A phenylalanine on an exposed strand stands out in this site on a PqqD family protein from Novosphingobium sp. TH158, the target of a 64-residue minibinder.

Target sequence: MAMTEHTRISRRETVVSADVSDDAILLDIDSGYFFQLNRTAARIWRLLETPQTLGELTHSLRSSFPADGDAIPADLHVFVADLVDRGIVVAAAG

Starting binder: MKDFEYEYIKVSKEENSPFYIFIVELKNYSEEALDKVVEYFESLYISEEDKKIIEELMELFKNR

Co-folded model of the target and the binder:
């Protein structure tokens, strides 16, 4: 699926999580896979407590990392695509 | 670390700087493998509160 700024991203309902320090630990109760997200990735996960568009995620991250703003859209796109591929999040057309 | 521990847990890192994800795979679900997952995650943190959170998450999995 080609993702745009209007693509809506949401947590997959089979994935439970806990905040541990600044990180997040995720568990897919269907697959039994565990994931650890570092501080920056965990921030994306926390934003997804409610569904967000890719554009909204980009905007929120640019506010958090103003010095790196030019690279955020590409880095975020790659990371979210990986989360979709792993079944951690669901992407839907906007 | 013995072969059994390798078979119970494999940790992989996916680097999409600045976003990193570590994948912990369990193919064989036994009490030993789940204990190794807890051991692995607890080794990453110092705080006893953080370790308790990890144990509570594992209990949710065990009780599903």

All structures and outcomes here come from computer prediction, with nothing measured at the bench. That phenylalanine, target F34, lies between the binder's third strand and its two helices. Each variant is compared with the reference, the best design so far. Residues belong to the binder unless marked as the target's.

## Variant 1

Q: Loop residue I46 has no steady target contact, and M58 in helix 2 rests on target F34. What does I46→P/M58→I do?

A: The pair is predicted to improve binding and becomes the reference. P46 stays off the target, while I58 and now L57 meet target F34. Tighter packing or a stiffer loop could be responsible.

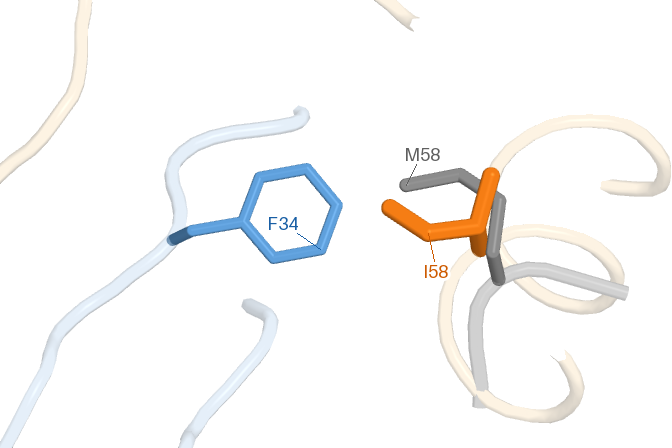
M58→I beside target F34, with the old side chain gray, the new one orange and the target blue. In every panel, a dashed line is a polar contact in that particular model; the discussion ignores those that don't recur across predictions.

## Variant 2

Q: V37 in helix 1 also touches target F34. How does V37→I fare?

A: No real change is predicted, and the reference stays. I37 keeps the contact, so the extra carbon seems to add little.

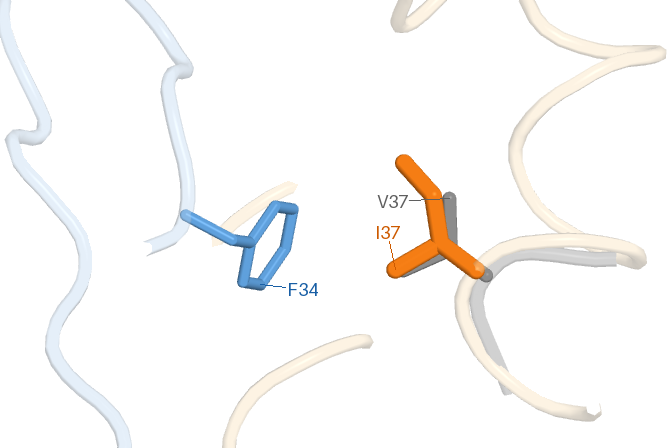
V37→I beside target F34.

## Variant 3

Q: F22 in strand 3 lies against target Q36 and N38, pairing backbones with the latter. What follows from F22→E?

A: This is a predicted gain, and it is carried forward. E22 pairs backbones with target Q36 instead, and I23 reaches target Y33. A polar side chain may suit these polar neighbours better than a ring.

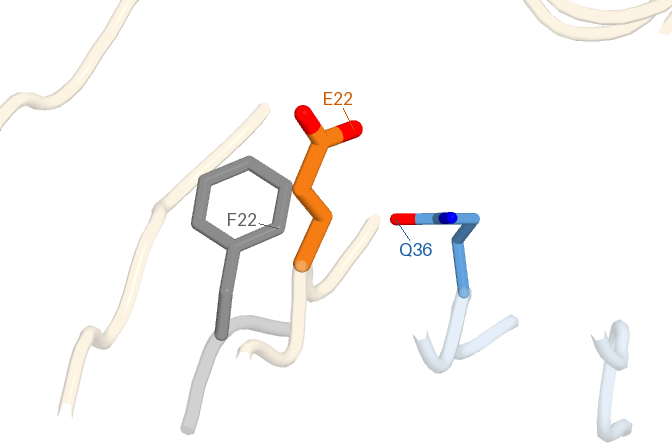
F22→E near target Q36, with the old binder overlaid on the new pose.

## Variant 4

Q: F19 in strand 3 sits among target T40, A41, I44, L61, D75, L76 and F79. What about F19→I?

A: It is expected to be a weaker binder. I19 touches only target D75, probably because it is too short to fill this largely hydrophobic pocket.

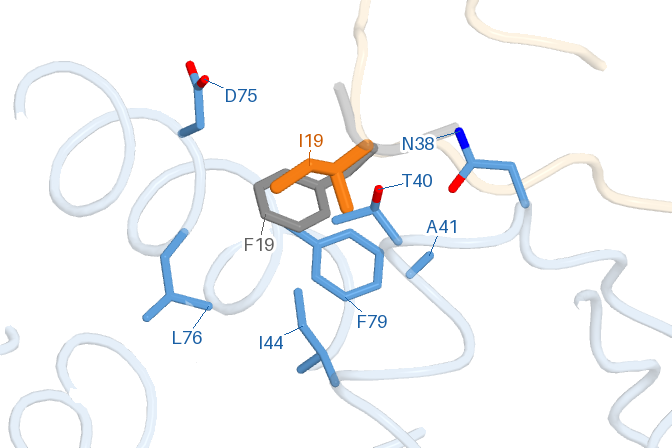
F19→I amid target T40, A41, I44, D75, L76 and F79.

## Variant 5

Q: E14 in strand 2 forms a salt bridge with target R86. D50 in helix 2 touches target V20 and hydrogen-bonds to the backbone of target S21. What does E14→S/D50→L bring?

A: The result is a predicted loss. S14 hydrogen-bonds to target D82, and L50 keeps only the contact with target V20. Either missing polar interaction could be the cause.

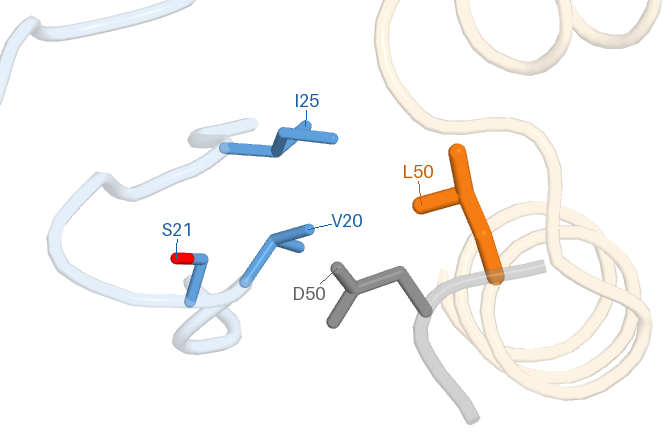
D50→L near target V20, S21 and I25.

## Variant 6

Q: Loop residue Y45 contacts target V20, D23, I25 and Q36, hydrogen-bonding to D23 and Q36. I53 in helix 2 touches target V20. How does Y45→I/I53→V compare?

A: It is predicted to impair binding severely. I45 retains only target V20, and V53 moves to target A18. Losing tyrosine's reach and hydrogen bonds is the likelier cause, though neither substitution is tested alone.

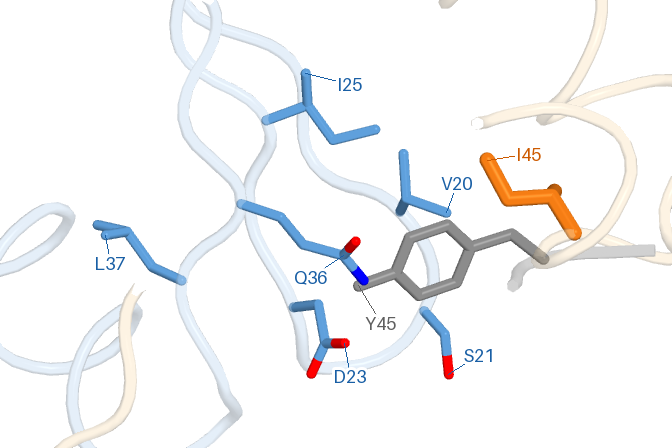
Y45→I near target V20, D23, I25 and Q36.

## Variant 7

Q: E14 pairs with target R86, and I21 in strand 3 lies on target F35 and L37. What is the effect of E14→W/I21→T?

A: Together they are expected to hurt. W14 trades the salt bridge for contact with target V78, while T21 touches target L37 and F79. The lost charge pair or the more polar residue in a greasy patch might explain it.

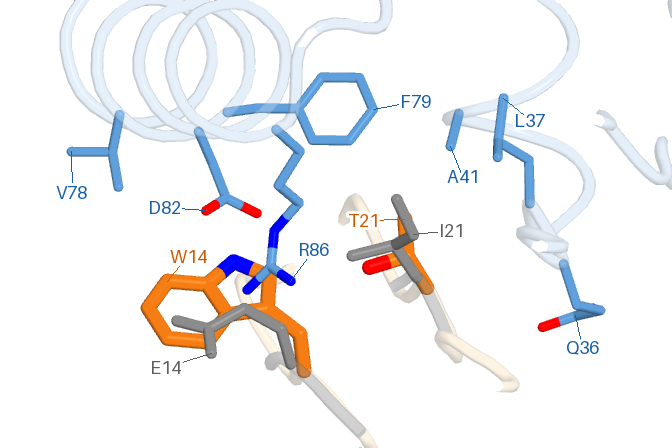
E14→W/I21→T near target L37, V78, F79 and R86.

## Variant 8

Q: Loop residue S17 only grazes target D75. What happens with S17→W?

A: It is predicted to destabilize the complex. W17 reaches target A71, but the binder shifts, and P18 loses its backbone hydrogen bond to target N38. The bulky ring may be hard to accommodate.

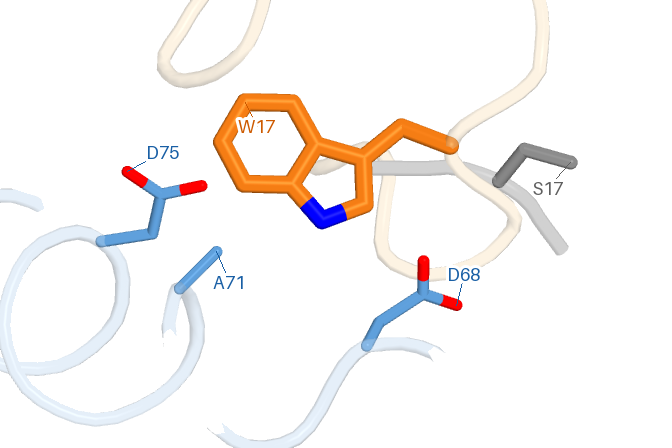
S17→W near target D68, A71 and D75, with the old binder overlaid on the new pose.

## Variant 9

Q: F41 in helix 1 covers target I25 and F34. Does F41→L matter?

A: Predicted binding is about level, so the reference stands. L41 touches target I25 and Q36 in a shifted pose, where E7 replaces E14 opposite target R86. Leucine apparently supplies enough hydrophobic bulk.

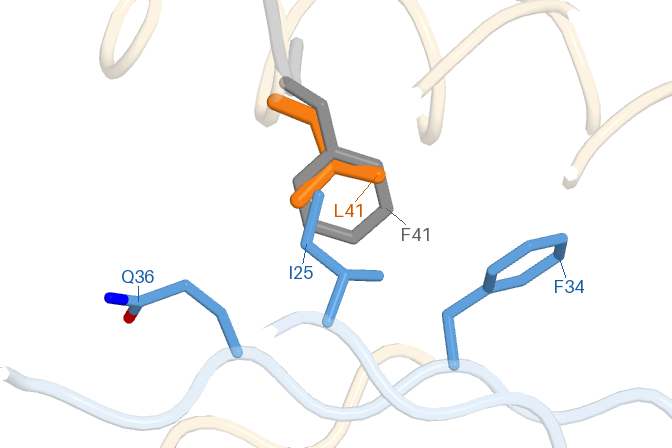
F41→L beside target I25, F34 and Q36.

## Variant 10

Q: With F41 again lying on target I25 and F34, what does F41→A do?

A: This variant is expected to be a much weaker binder. A41 touches target F34 alone. A methyl group probably leaves a gap that leucine or phenylalanine can fill.

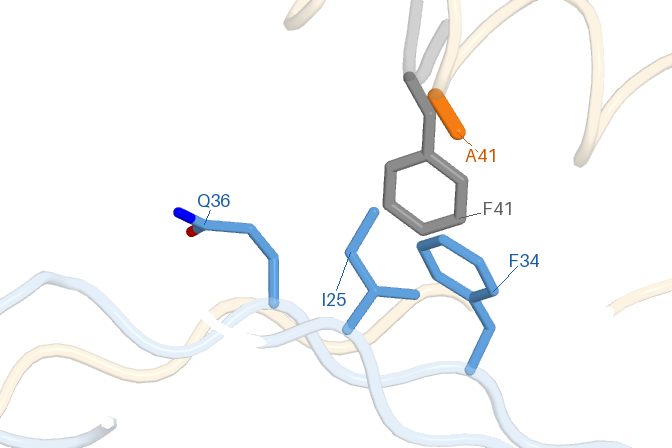
F41→A beside target I25, F34 and Q36.

## Variant 11

Q: N16 in strand 2 touches target V78 and hydrogen-bonds to the backbone of target D75. How does N16→R fare?

A: It is expected to make little difference and is not kept. R16 lies against both target residues without the hydrogen bond, and its charge finds no salt bridge.

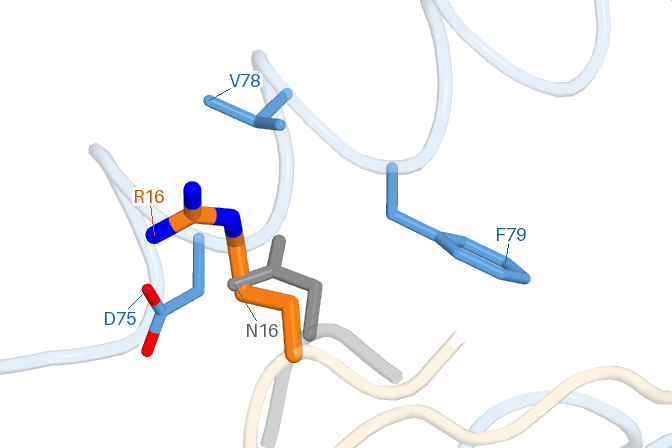
N16→R near target D75, V78 and F79.

## Variant 12

Q: V24 in strand 3 pairs backbones with target F34, and I53 touches target V20. What comes of V24→L/I53→V?

A: The pair is predicted to impair binding. L24 pairs with target Q36 instead, and V53 touches target A18 and V20. Altered strand pairing may be the cost, but V53, present in variant 6 too, could contribute.

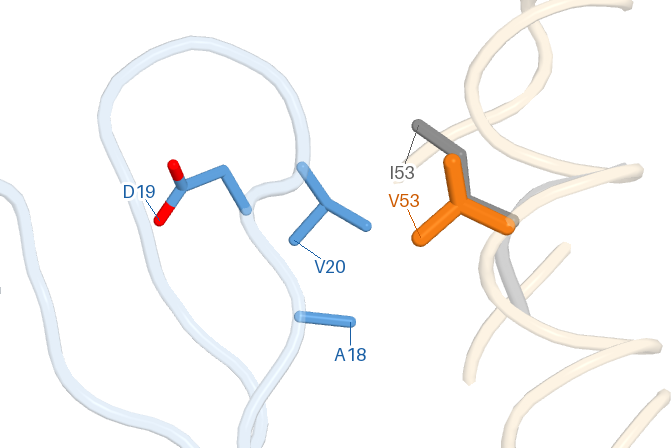
I53→V near target A18, D19 and V20.

## Variant 13

Q: I54 in helix 2 rests on target I25. What about I54→T?

A: A loss is predicted. T54 hardly reaches target I25, and the pose moves. A smaller, polar side chain seems a poor partner for this hydrophobic spot.

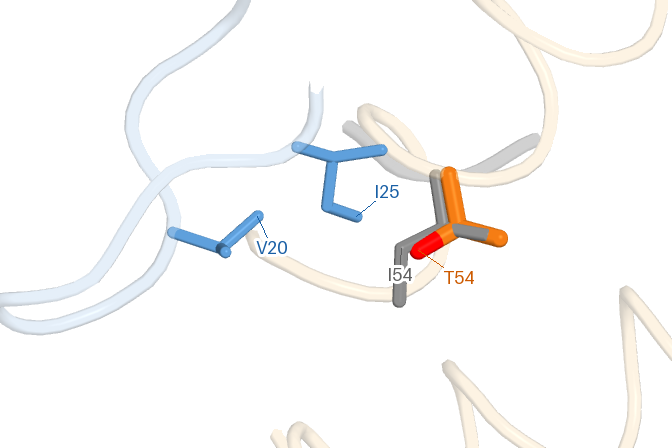
I54→T near target V20 and I25.

## Variant 14

Q: I53 lies against target V20. What does I53→H change?

A: The prediction is essentially unchanged, and the reference remains. H53 hydrogen-bonds to the backbone of target D19, while I54 picks up target V20, perhaps compensating.

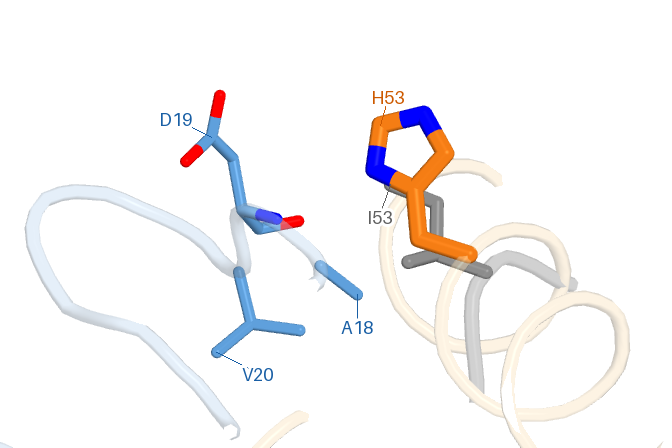
I53→H near target A18, D19 and V20.

## Variant 15

Q: D3 in strand 1 has no steady target contact. Y20 in strand 3 touches target N38 and hydrogen-bonds to it through the backbone. How does D3→E/Y20→H compare?

A: The pair is expected to help and becomes the reference. H20 keeps the same interactions and E3 stays clear of the target, so the contacts leave the gain unexplained.

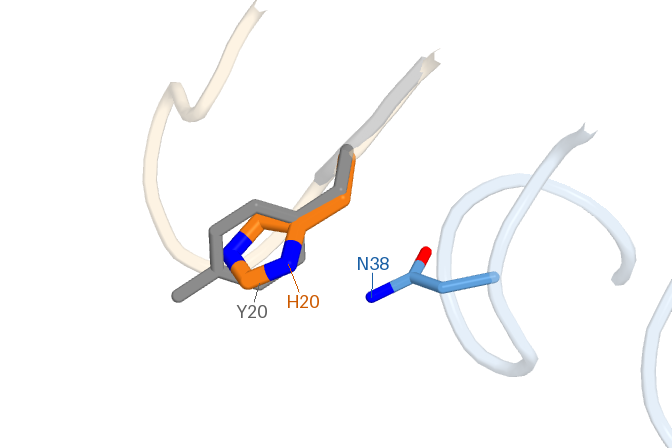
Y20→H beside target N38.

## Variant 16

Q: In strand 3, I21 lies on target F35 and L37, and L26 on target F34. What follows from I21→Q/L26→T?

A: The predicted loss is large. The pose shifts, Q21 moves to target A41 and F79, and T26 pairs backbones with target F34. Making both hydrophobic positions polar probably unseats the strand, though their shares cannot be separated.

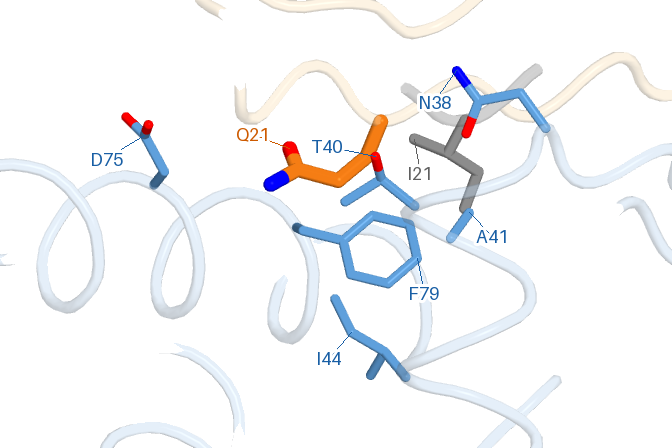
I21→Q near target N38, A41 and F79, with the old binder overlaid on the new pose.

## What the target wants

The best design is variant 15, carrying D3→E/Y20→H/F22→E/I46→P/M58→I. It is expected to be a much stronger binder than the start, and its interface is modelled with confidence.

Final binder: MKEFEYEYIKVSKEENSPFHIEIVELKNYSEEALDKVVEYFESLYPSEEDKKIIEELIELFKNR

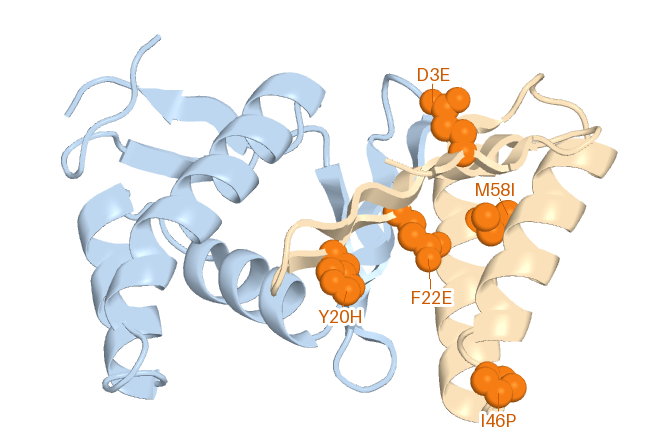
The final complex, with the target pale blue, the binder pale orange and the changed side chains as orange spheres.

The predictions favor a binder strand whose backbone pairs with target F34, Q36 and N38 through positions 24, 22 and 20. They favor phenylalanine at 19 to fill the helical pocket, and glutamate over phenylalanine at 22. Across target I25 and F34, they call for a large hydrophobic residue at 41 and isoleucine over threonine at 54, with L57, I58 and F61 completing the cover.

Paired substitutions suggest, less firmly, keeping hydrophobic side chains at 21 and 26, tyrosine at 45 for target D23 and Q36, and aspartate at 50 for the backbone of target S21. Positions 16, 37 and 53 show some latitude. The predictions disfavor isoleucine at 19, alanine at 41, tryptophan at 17, and polar replacements along the strand's hydrophobic contacts.